Biochemist: The target is a DUF2017 family protein from Actinomycetota: MTARFHTRRDRGLEITLSPAEVELLRSLPEELRALYESPRGTDAAHARLFPPAYFDPVEREAEQEWQAAIHPELLRQRLEALDALTRTLDGVEERRGRMKVILTAEQVDAWLAVLNDARLTLGVRLNITEDFEPVALDPANEEAAAYAAYAWLTYLEDEMVQALIGETF

The starting design is an 82-residue minibinder: SRERMVRALRRVIEALEEAFSTGDKEVKKRGIEIAIDAAYEYGRLDEPDYDKVDAKLAVYQMLRSPDPFEAFKAEYERVKRQ

This is the structural model for those sequences.
Amino acid sequence: MTARFHTRRDRGLEITLSPAEVELLRSLPEELRALYESPRGTDAAHARLFPPAYFDPVEREAEQEWQAAIHPELLRQRLEALDALTRTLDGVEERRGRMKVILTAEQVDAWLAVLNDARLTLGVRLNITEDFEPVALDPANEEAAAYAAYAWLTYLEDEMVQALIGETF
Amino acid sequence: SRERMVRALRRVIEALEEAFSTGDKEVKKRGIEIAIDAAYEYGRLDEPDYDKVDAKLAVYQMLRSPDPFEAFKAEYERVKRQ
Repeated sequence: MTARFHTRRDRGLEITLSPAEVELLRSLPEELRALYESPRGTDAAHARLFPPAYFDPVEREAEQEWQAAIHPELLRQRLEALDALTRTLDGVEERRGRMKVILTAEQVDAWLAVLNDARLTLGVRLNITEDFEPVALDPANEEAAAYAAYAWLTYLEDEMVQALIGETF
Repeated sequence: SRERMVRALRRVIEALEEAFSTGDKEVKKRGIEIAIDAAYEYGRLDEPDYDKVDAKLAVYQMLRSPDPFEAFKAEYERVKRQ
């Protein structure tokens, strides 16, 4: 596991992935883009990724002004990160059953942003809390594949950050 | 609860200041781990599904900023004024 993550100079990262893991990552952009661009108030996952600044009903006008001023930039940043992840995956070639991904510091940041959004989205969809138990991986559970994806995305993000914290600073 | 938020944020600031003040790699690592634990305690006060990976990412992003203490200090002041 630790041999799969190597820091590079200038806060870059090299990651060795299986073809199946790369295919999971390649499946994220279409769904995430649709979510990012969906109308506010139609999806709990959207609200998780783009939370309001003001919750009190008497502050509705302030919230509308904040949304108009801030949301377009937040959306643009997410779309740019998604495009960066997509481009890094387009260039990855299989060699001996392994796929090596080489990321610059900016590409690492883009990957972390996208992976976190994907993880949070699945968490909302699966109603996962901190006390979540692996029982959700029961074969009788129709959401077993989604739970597996959630767990793997959580693992990948955690390992990336851990490697960078241990070497970059 | 508000006092707990202020205390948790203060712990993050202190741990990061200690981590940056030394050249000893193990002291830095311990300071970062303390900051992650404190950020986790802070995040869970308002978001029950906030987990350790959320806290770890938040601390990493702060360490990447030009002034890692300013983001936490700004949040500390905001919470204290409430």

How does it sit on the target?

Structural biologist: The structures and binding changes here are all computed, not measured. The binder's third helix supplies most of the interface. Its L57 lies against target L112 and N116, and its Y60 covers a hydrophobic patch of target L112, V161, L164 and I165. Binder L63 and, from the second helix, I32 both meet target F169.

Salt bridges add to this packing: binder R44 pairs with target E130, D49 with target R48, D51 and D54 with target R119, K56 with target D158, and R64 with target D109.

Biochemist: Taking that design as the running best, does the swap Y40M reduce the binder's predicted affinity?

Structural biologist: Yes, it is predicted to reduce it. Binder Y40, in the second helix, has no consistent contact with the target, and the methionine candidate cannot be placed reliably. The ring may support the binder's own structure, but the contacts don't explain the loss.

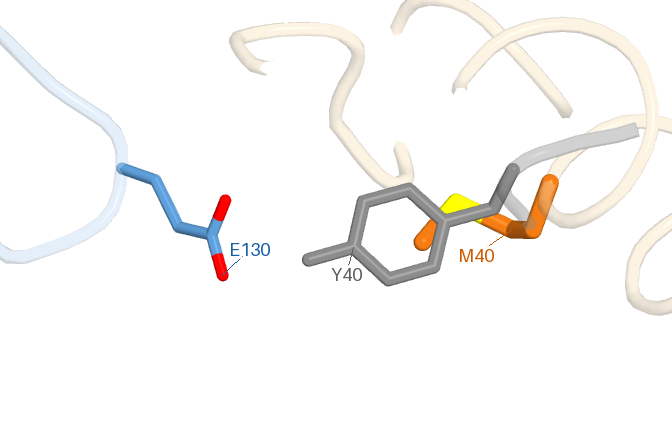
Y40M near target E130, with the old side chain gray, the new one orange and the target's residues blue. Only one of the repeated predictions is pictured each time, with dashes for its possible hydrogen bonds; only those that persist from model to model count as bonds in the text.

Biochemist: I'm worried R64K might wreck binding. Should I be?

Structural biologist: No, it seems to leave predicted binding alone. Binder R64, in the third helix, pairs with target D109 but sits near the positive target R11. Lysine keeps the salt bridge without that close approach. This brings no clear gain, so the running best keeps arginine.

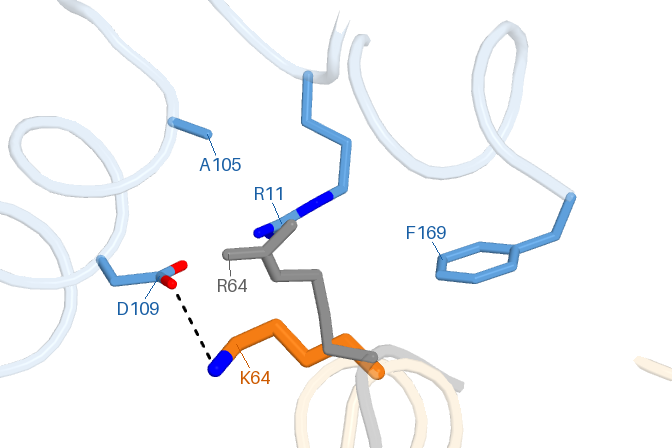
R64K with target R11, A105, D109 and F169.

Biochemist: True or false: relative to the running best, Y60R would favor binding.

Structural biologist: False; it is predicted to disfavor binding strongly. The binder's tyrosine covers target L112, V161, L164 and I165, whereas the arginine candidate has no dependable placement. The likely problem is burying a charge among hydrocarbon side chains that cannot replace the water around it.

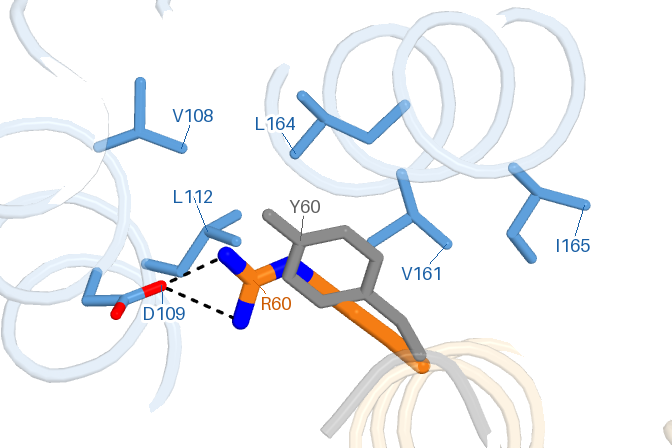
Y60R with target L112, V161, L164 and I165.

Biochemist: Does the binder bind better with D49H/D54P/Y60L?

Structural biologist: No, predicted binding is about the same, and the swaps are not kept. Binder H49, in the loop before the third helix, loses the bridge to target R48 and only grazes target E130. Binder P54 brushes target R119 where aspartate forms a bridge. Binder L60 still meets target V161, L164 and I165, but not L112.

Elsewhere, binder Y50, L57 and L63 gain packing against target I128, V161 and T168 respectively, while binder K56 loses its hydrogen bond to target Q162. Gains may offset losses, but no swap can be judged separately.

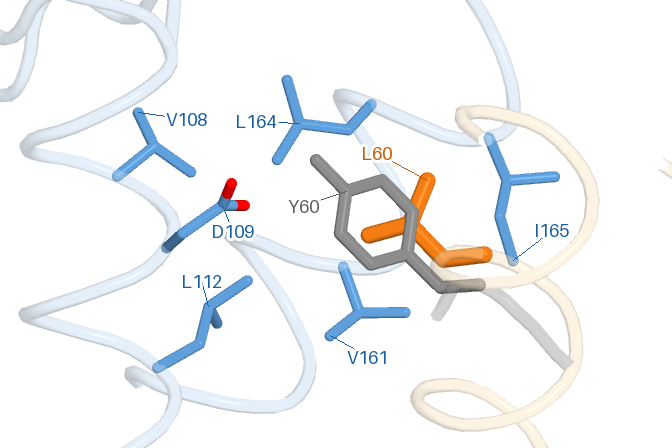
Y60L with target L112, V161, L164 and I165.

Biochemist: Does K56F reduce the modelled affinity?

Structural biologist: Yes, modelled affinity falls sharply. Binder K56 reaches from the third helix to form a salt bridge with target D158 and a hydrogen bond with target Q162. Phenylalanine can do neither, which plausibly explains the drop, though how this candidate would sit is uncertain.

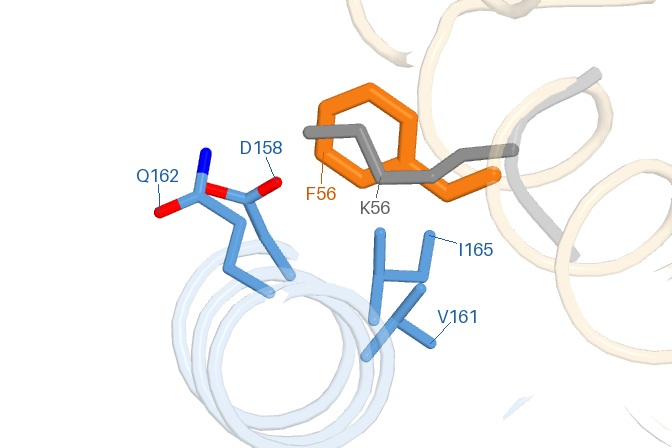
K56F with target D158, V161, Q162 and I165.

Biochemist: Should I worry that R64E might wreck binding?

Structural biologist: Yes, binding is predicted to worsen greatly, and no convincing bound arrangement emerges. Glutamate would put a negative charge where the binder's arginine pairs with target D109. Since lysine is tolerated, I infer that turning attraction into repulsion outweighs any help from nearby target R11.

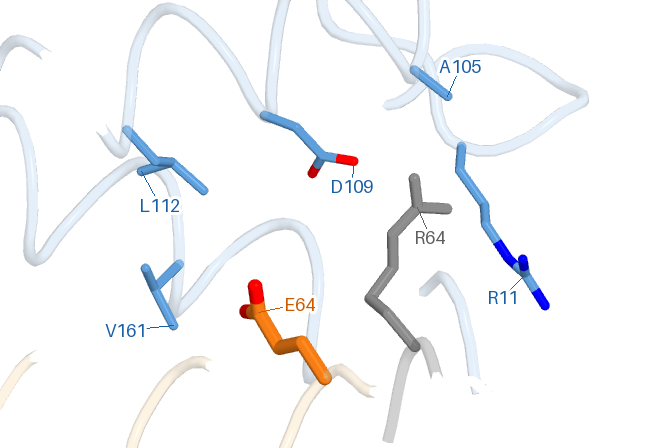
R64E, overlaid on the earlier design's pose, with target R11, A105 and D109.

Biochemist: True or false: V53D would favor binding over the running best.

Structural biologist: False; it is expected to disfavor binding heavily. Binder V53, early in the third helix, nestles against target R119, E157 and D158. The aspartate candidate's position is unresolved, but its carboxylate would probably be repelled by those acidic residues, despite the arginine.

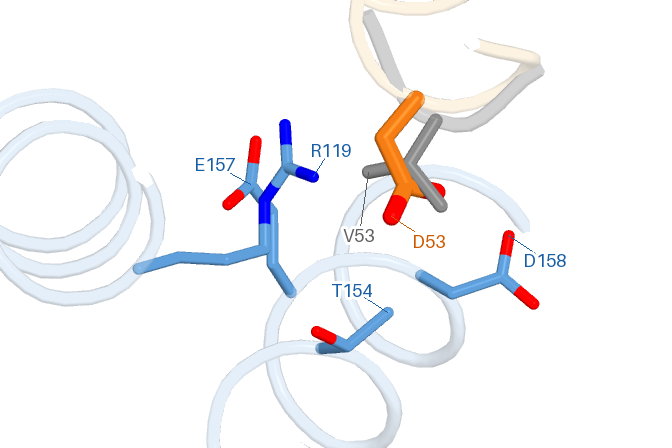
V53D, overlaid on the earlier design's pose, with target R119, E157 and D158.

Biochemist: Is the target bound better with L57M?

Structural biologist: No, worse, according to the prediction. Binder L57 fits against target L112 and N116, and with methionine there is no trustworthy fit to inspect. Both side chains are hydrophobic, so leucine's branched shape may suit this spot better than a more flexible chain.

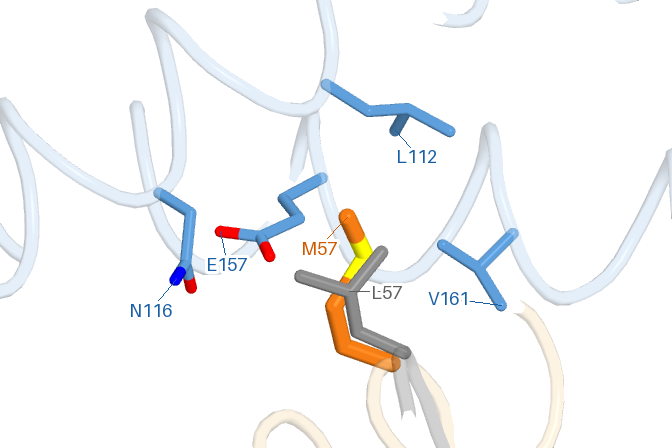
L57M with target L112, N116, E157 and V161.

Biochemist: Does Y40E/R44K/R64D lower the computed affinity?

Structural biologist: Yes, computed affinity drops a long way, and the candidate cannot be positioned with confidence. Binder D64 could repel target D109, echoing R64E. But the shorter K44 might also reach target E130 less easily, and the binder loses its Y40 ring, so the blame cannot be assigned to one swap.

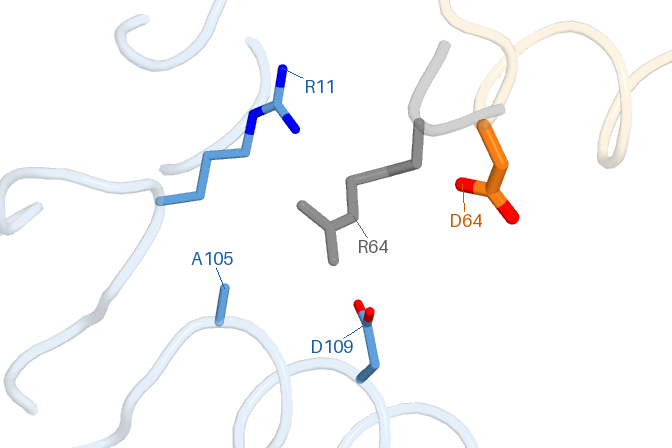
R64D, overlaid on the earlier design's pose, with target R11, A105 and D109.

Biochemist: I'm concerned R44I might spoil binding. Should I be?

Structural biologist: Yes, binding is predicted to worsen. Binder R44, late in the second helix, forms a salt bridge with target E130. The new contacts are uncertain, but short, uncharged isoleucine cannot make that bridge, which is the likely cost.

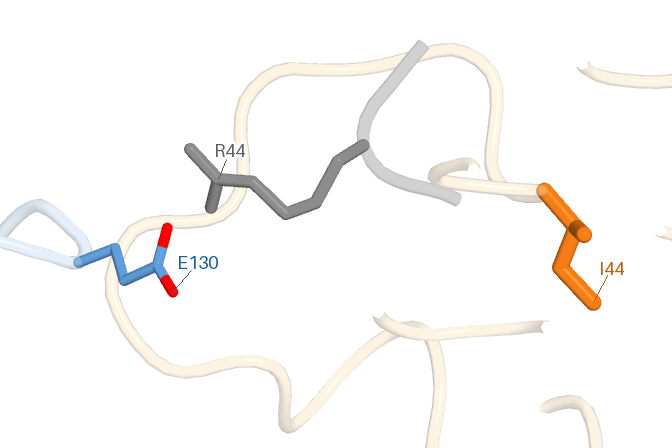
R44I, overlaid on the earlier design's pose, with target E130.

Biochemist: True or false: compared with the running best, K56A would favor binding.

Structural biologist: False; the prediction is weaker binding, with no settled placement. Alanine cannot reproduce lysine's links to target D158 and Q162. With both a small and a bulky nonpolar replacement faring worse, the charged tip seems to be what matters.

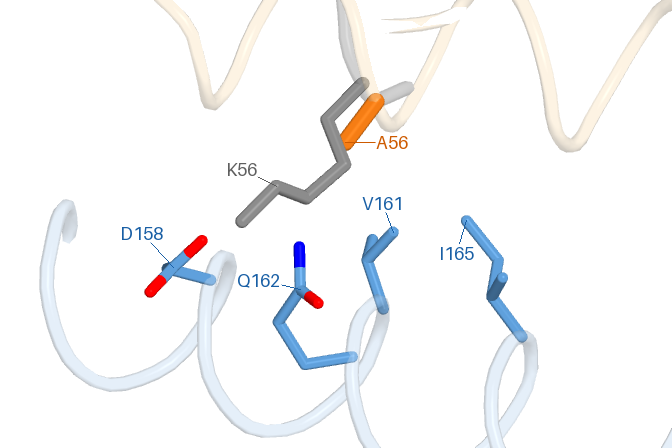
K56A with target D158, V161, Q162 and I165.

Biochemist: Does the binder hold the target better with V53W?

Structural biologist: No, it is expected to bind worse. Valine fits between target R119, E157 and D158, while the tryptophan candidate yields no reliable arrangement. Tryptophan adds no charge, so I suspect its large rings crowd the site.

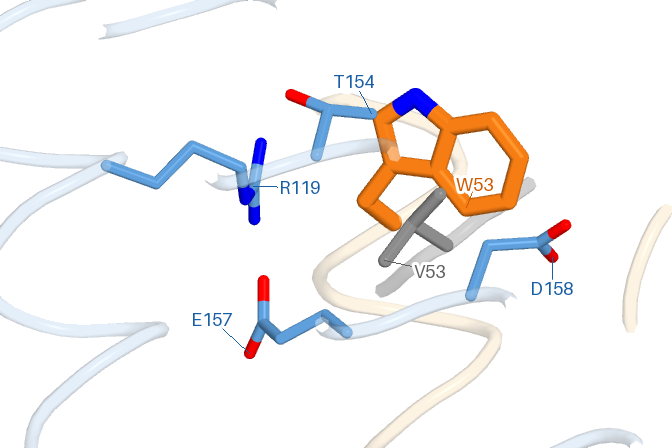
V53W with target R119, T154, E157 and D158.

Biochemist: Does E47Y/D54N/R64V reduce predicted affinity?

Structural biologist: No, it raises predicted affinity greatly, and this candidate becomes the running best. In the binder's loop, Y47 rests against target R48, which the glutamate hardly reaches. Binder N54 trades the bridge with target R119 for a hydrogen bond to target N116. Binder V64 gives up the bridge with target D109 and packs against target R11 and F169, while binder L57 gains contact with target V161.

Better packing and removal of a like charge beside target R11 may both help, but the credit belongs to the swaps together.

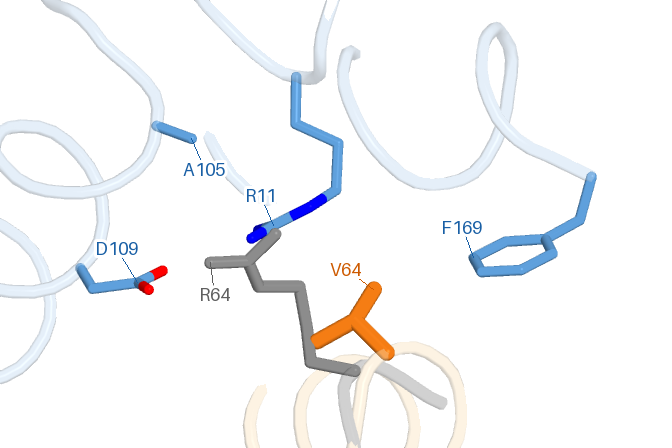
R64V with target R11, A105, D109 and F169.

Biochemist: Should I be worried about V53H damaging binding?

Structural biologist: Yes, binding is predicted to weaken. The histidine hydrogen-bonds to target D158 and lies against it and T154, but loses valine's contacts with target R119 and E157. Binder L57 also loses target V161, and binder Y60 loses a contact with target F169. The new hydrogen bond apparently cannot repay the lost packing, so valine stays.

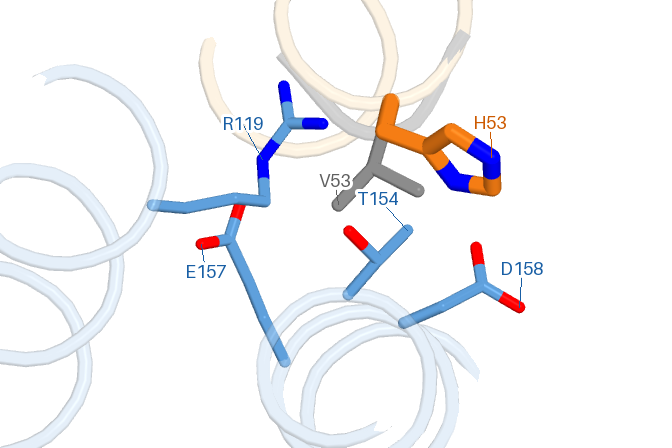
V53H with target R119, T154, E157 and D158.

Biochemist: True or false: relative to the running best, A19V would favor binding.

Structural biologist: True, predicted binding improves, and V19 is carried forward. Neither residue at this position in the binder's first helix touches the target consistently, and binder F20 and Y60 actually lose contact with target F169. The contacts don't explain the gain; better packing within the binder is only a possibility.

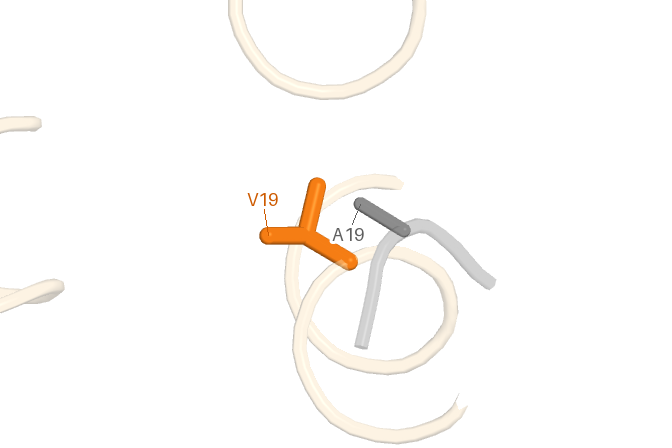
A19V, with no target residue close enough to be drawn.

Biochemist: Does the binder bind better with K29Q/I32V/R44L?

Structural biologist: No, far worse in the prediction. All three swaps lie in the binder's second helix. Q29 skims target I165, G166 and F169, where lysine has no lasting contact, and V32 retains isoleucine's partners, target I165 and F169. L44 loses both the packing and the salt bridge with target E130.

The binder shifts, bringing its V19, Y50 and V53 against target F169, E130 and T154 respectively, and separating its V64 from target R11. The lost bridge is a reasonable suspect given R44I, though the other swaps may contribute. None is kept.

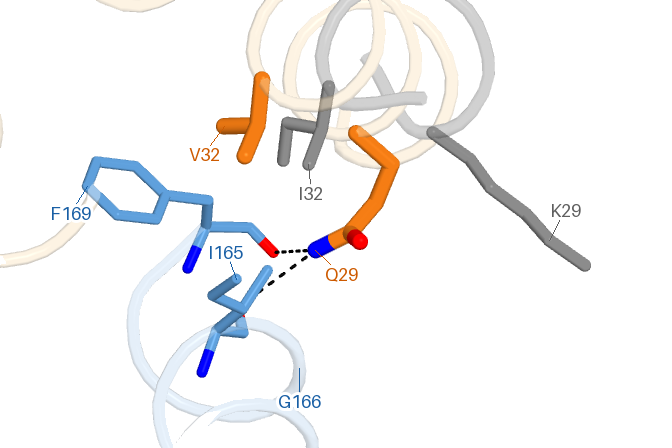
I32V and K29Q with target I165, G166 and F169.

Biochemist: Does Y60I reduce the expected affinity?

Structural biologist: Yes, it is expected to reduce it. In the running best, binder Y60 hydrogen-bonds to target R11 as well as covering the hydrophobic patch. Isoleucine keeps target L164 and I165 but loses L112, V161 and the hydrogen bond. Binder K56 gains packing against target Q162, apparently too little to make up for tyrosine's reach and hydroxyl.

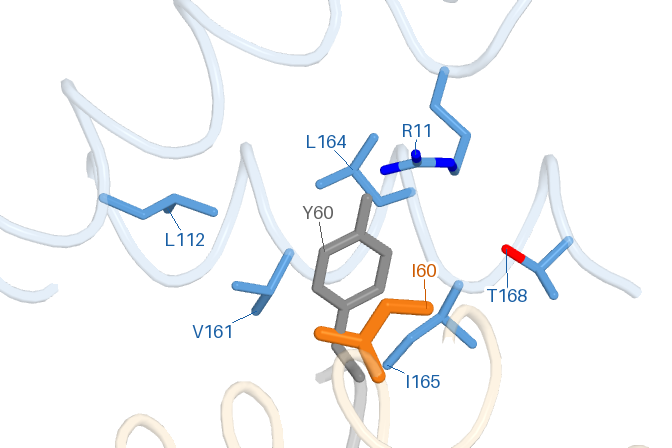
Y60I with target R11, L112, V161, L164 and I165.

Biochemist: I'm worried D46L might wreck binding. Should I be?

Structural biologist: No, it is predicted to enhance it, and L46 joins the running best. At the end of the binder's second helix, neither side chain has a steady target partner, and binder Y60 loses contact with target V161. Leucine generally suits helices better than aspartate and might steady this region, but the contacts offer no explanation.

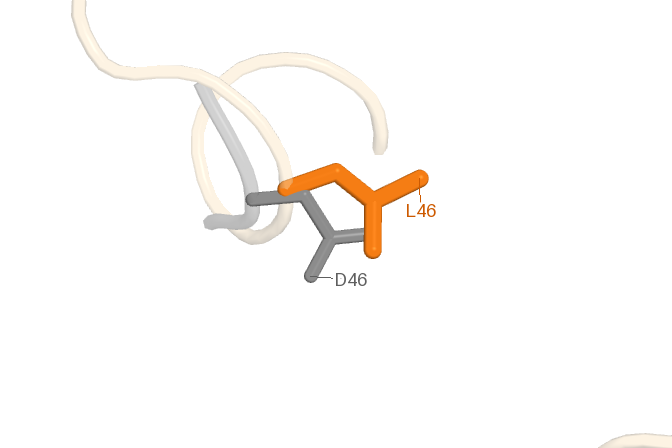
D46L, with no target residue close enough to be drawn.

Biochemist: Which design is best overall?

Structural biologist: The one carrying A19V/D46L/E47Y/D54N/R64V. It has a confidently modelled interface and is predicted to bind far better than the start: SRERMVRALRRVIEALEEVFSTGDKEVKKRGIEIAIDAAYEYGRLLYPDYDKVNAKLAVYQMLVSPDPFEAFKAEYERVKRQ

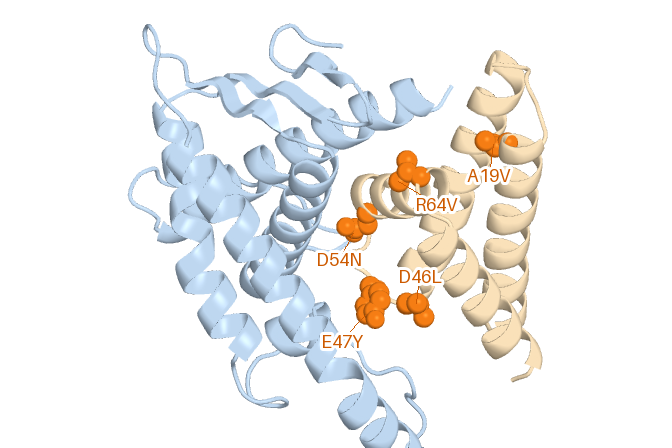
The whole final complex, with the target pale blue, the binder pale orange and side chains that differ from the start as orange spheres.

Biochemist: So what does this target want from a binder?

Structural biologist: The predictions favor a helix with closely fitted side chains: compact V53 against target R119, E157 and D158, branched L57 against target L112, N116 and V161, and aromatic Y60 spanning the hydrophobic patch to target R11. Leucine at binder position 60 is tolerated in one combination, but is untested alone. From the second helix, binder I32 adds hydrophobic contact with target I165 and F169.

They also favor positive side chains at binder positions 44 and 56, facing target E130 and D158. The binder's acidic D49 and D51 pair with target R48 and R119. Binder Y47, N54 and V64 are favored as a set, offering a ring to target R48, an amide to target N116 and a small nonpolar group to target R11. Binder V19 and L46 help without steady target contact.

The swaps to avoid, by these predictions, put acid or bulk at binder position 53, methionine at 40 or 57, arginine or isoleucine at 60, a negative charge at 64, or a nonpolar side chain at 44 or 56.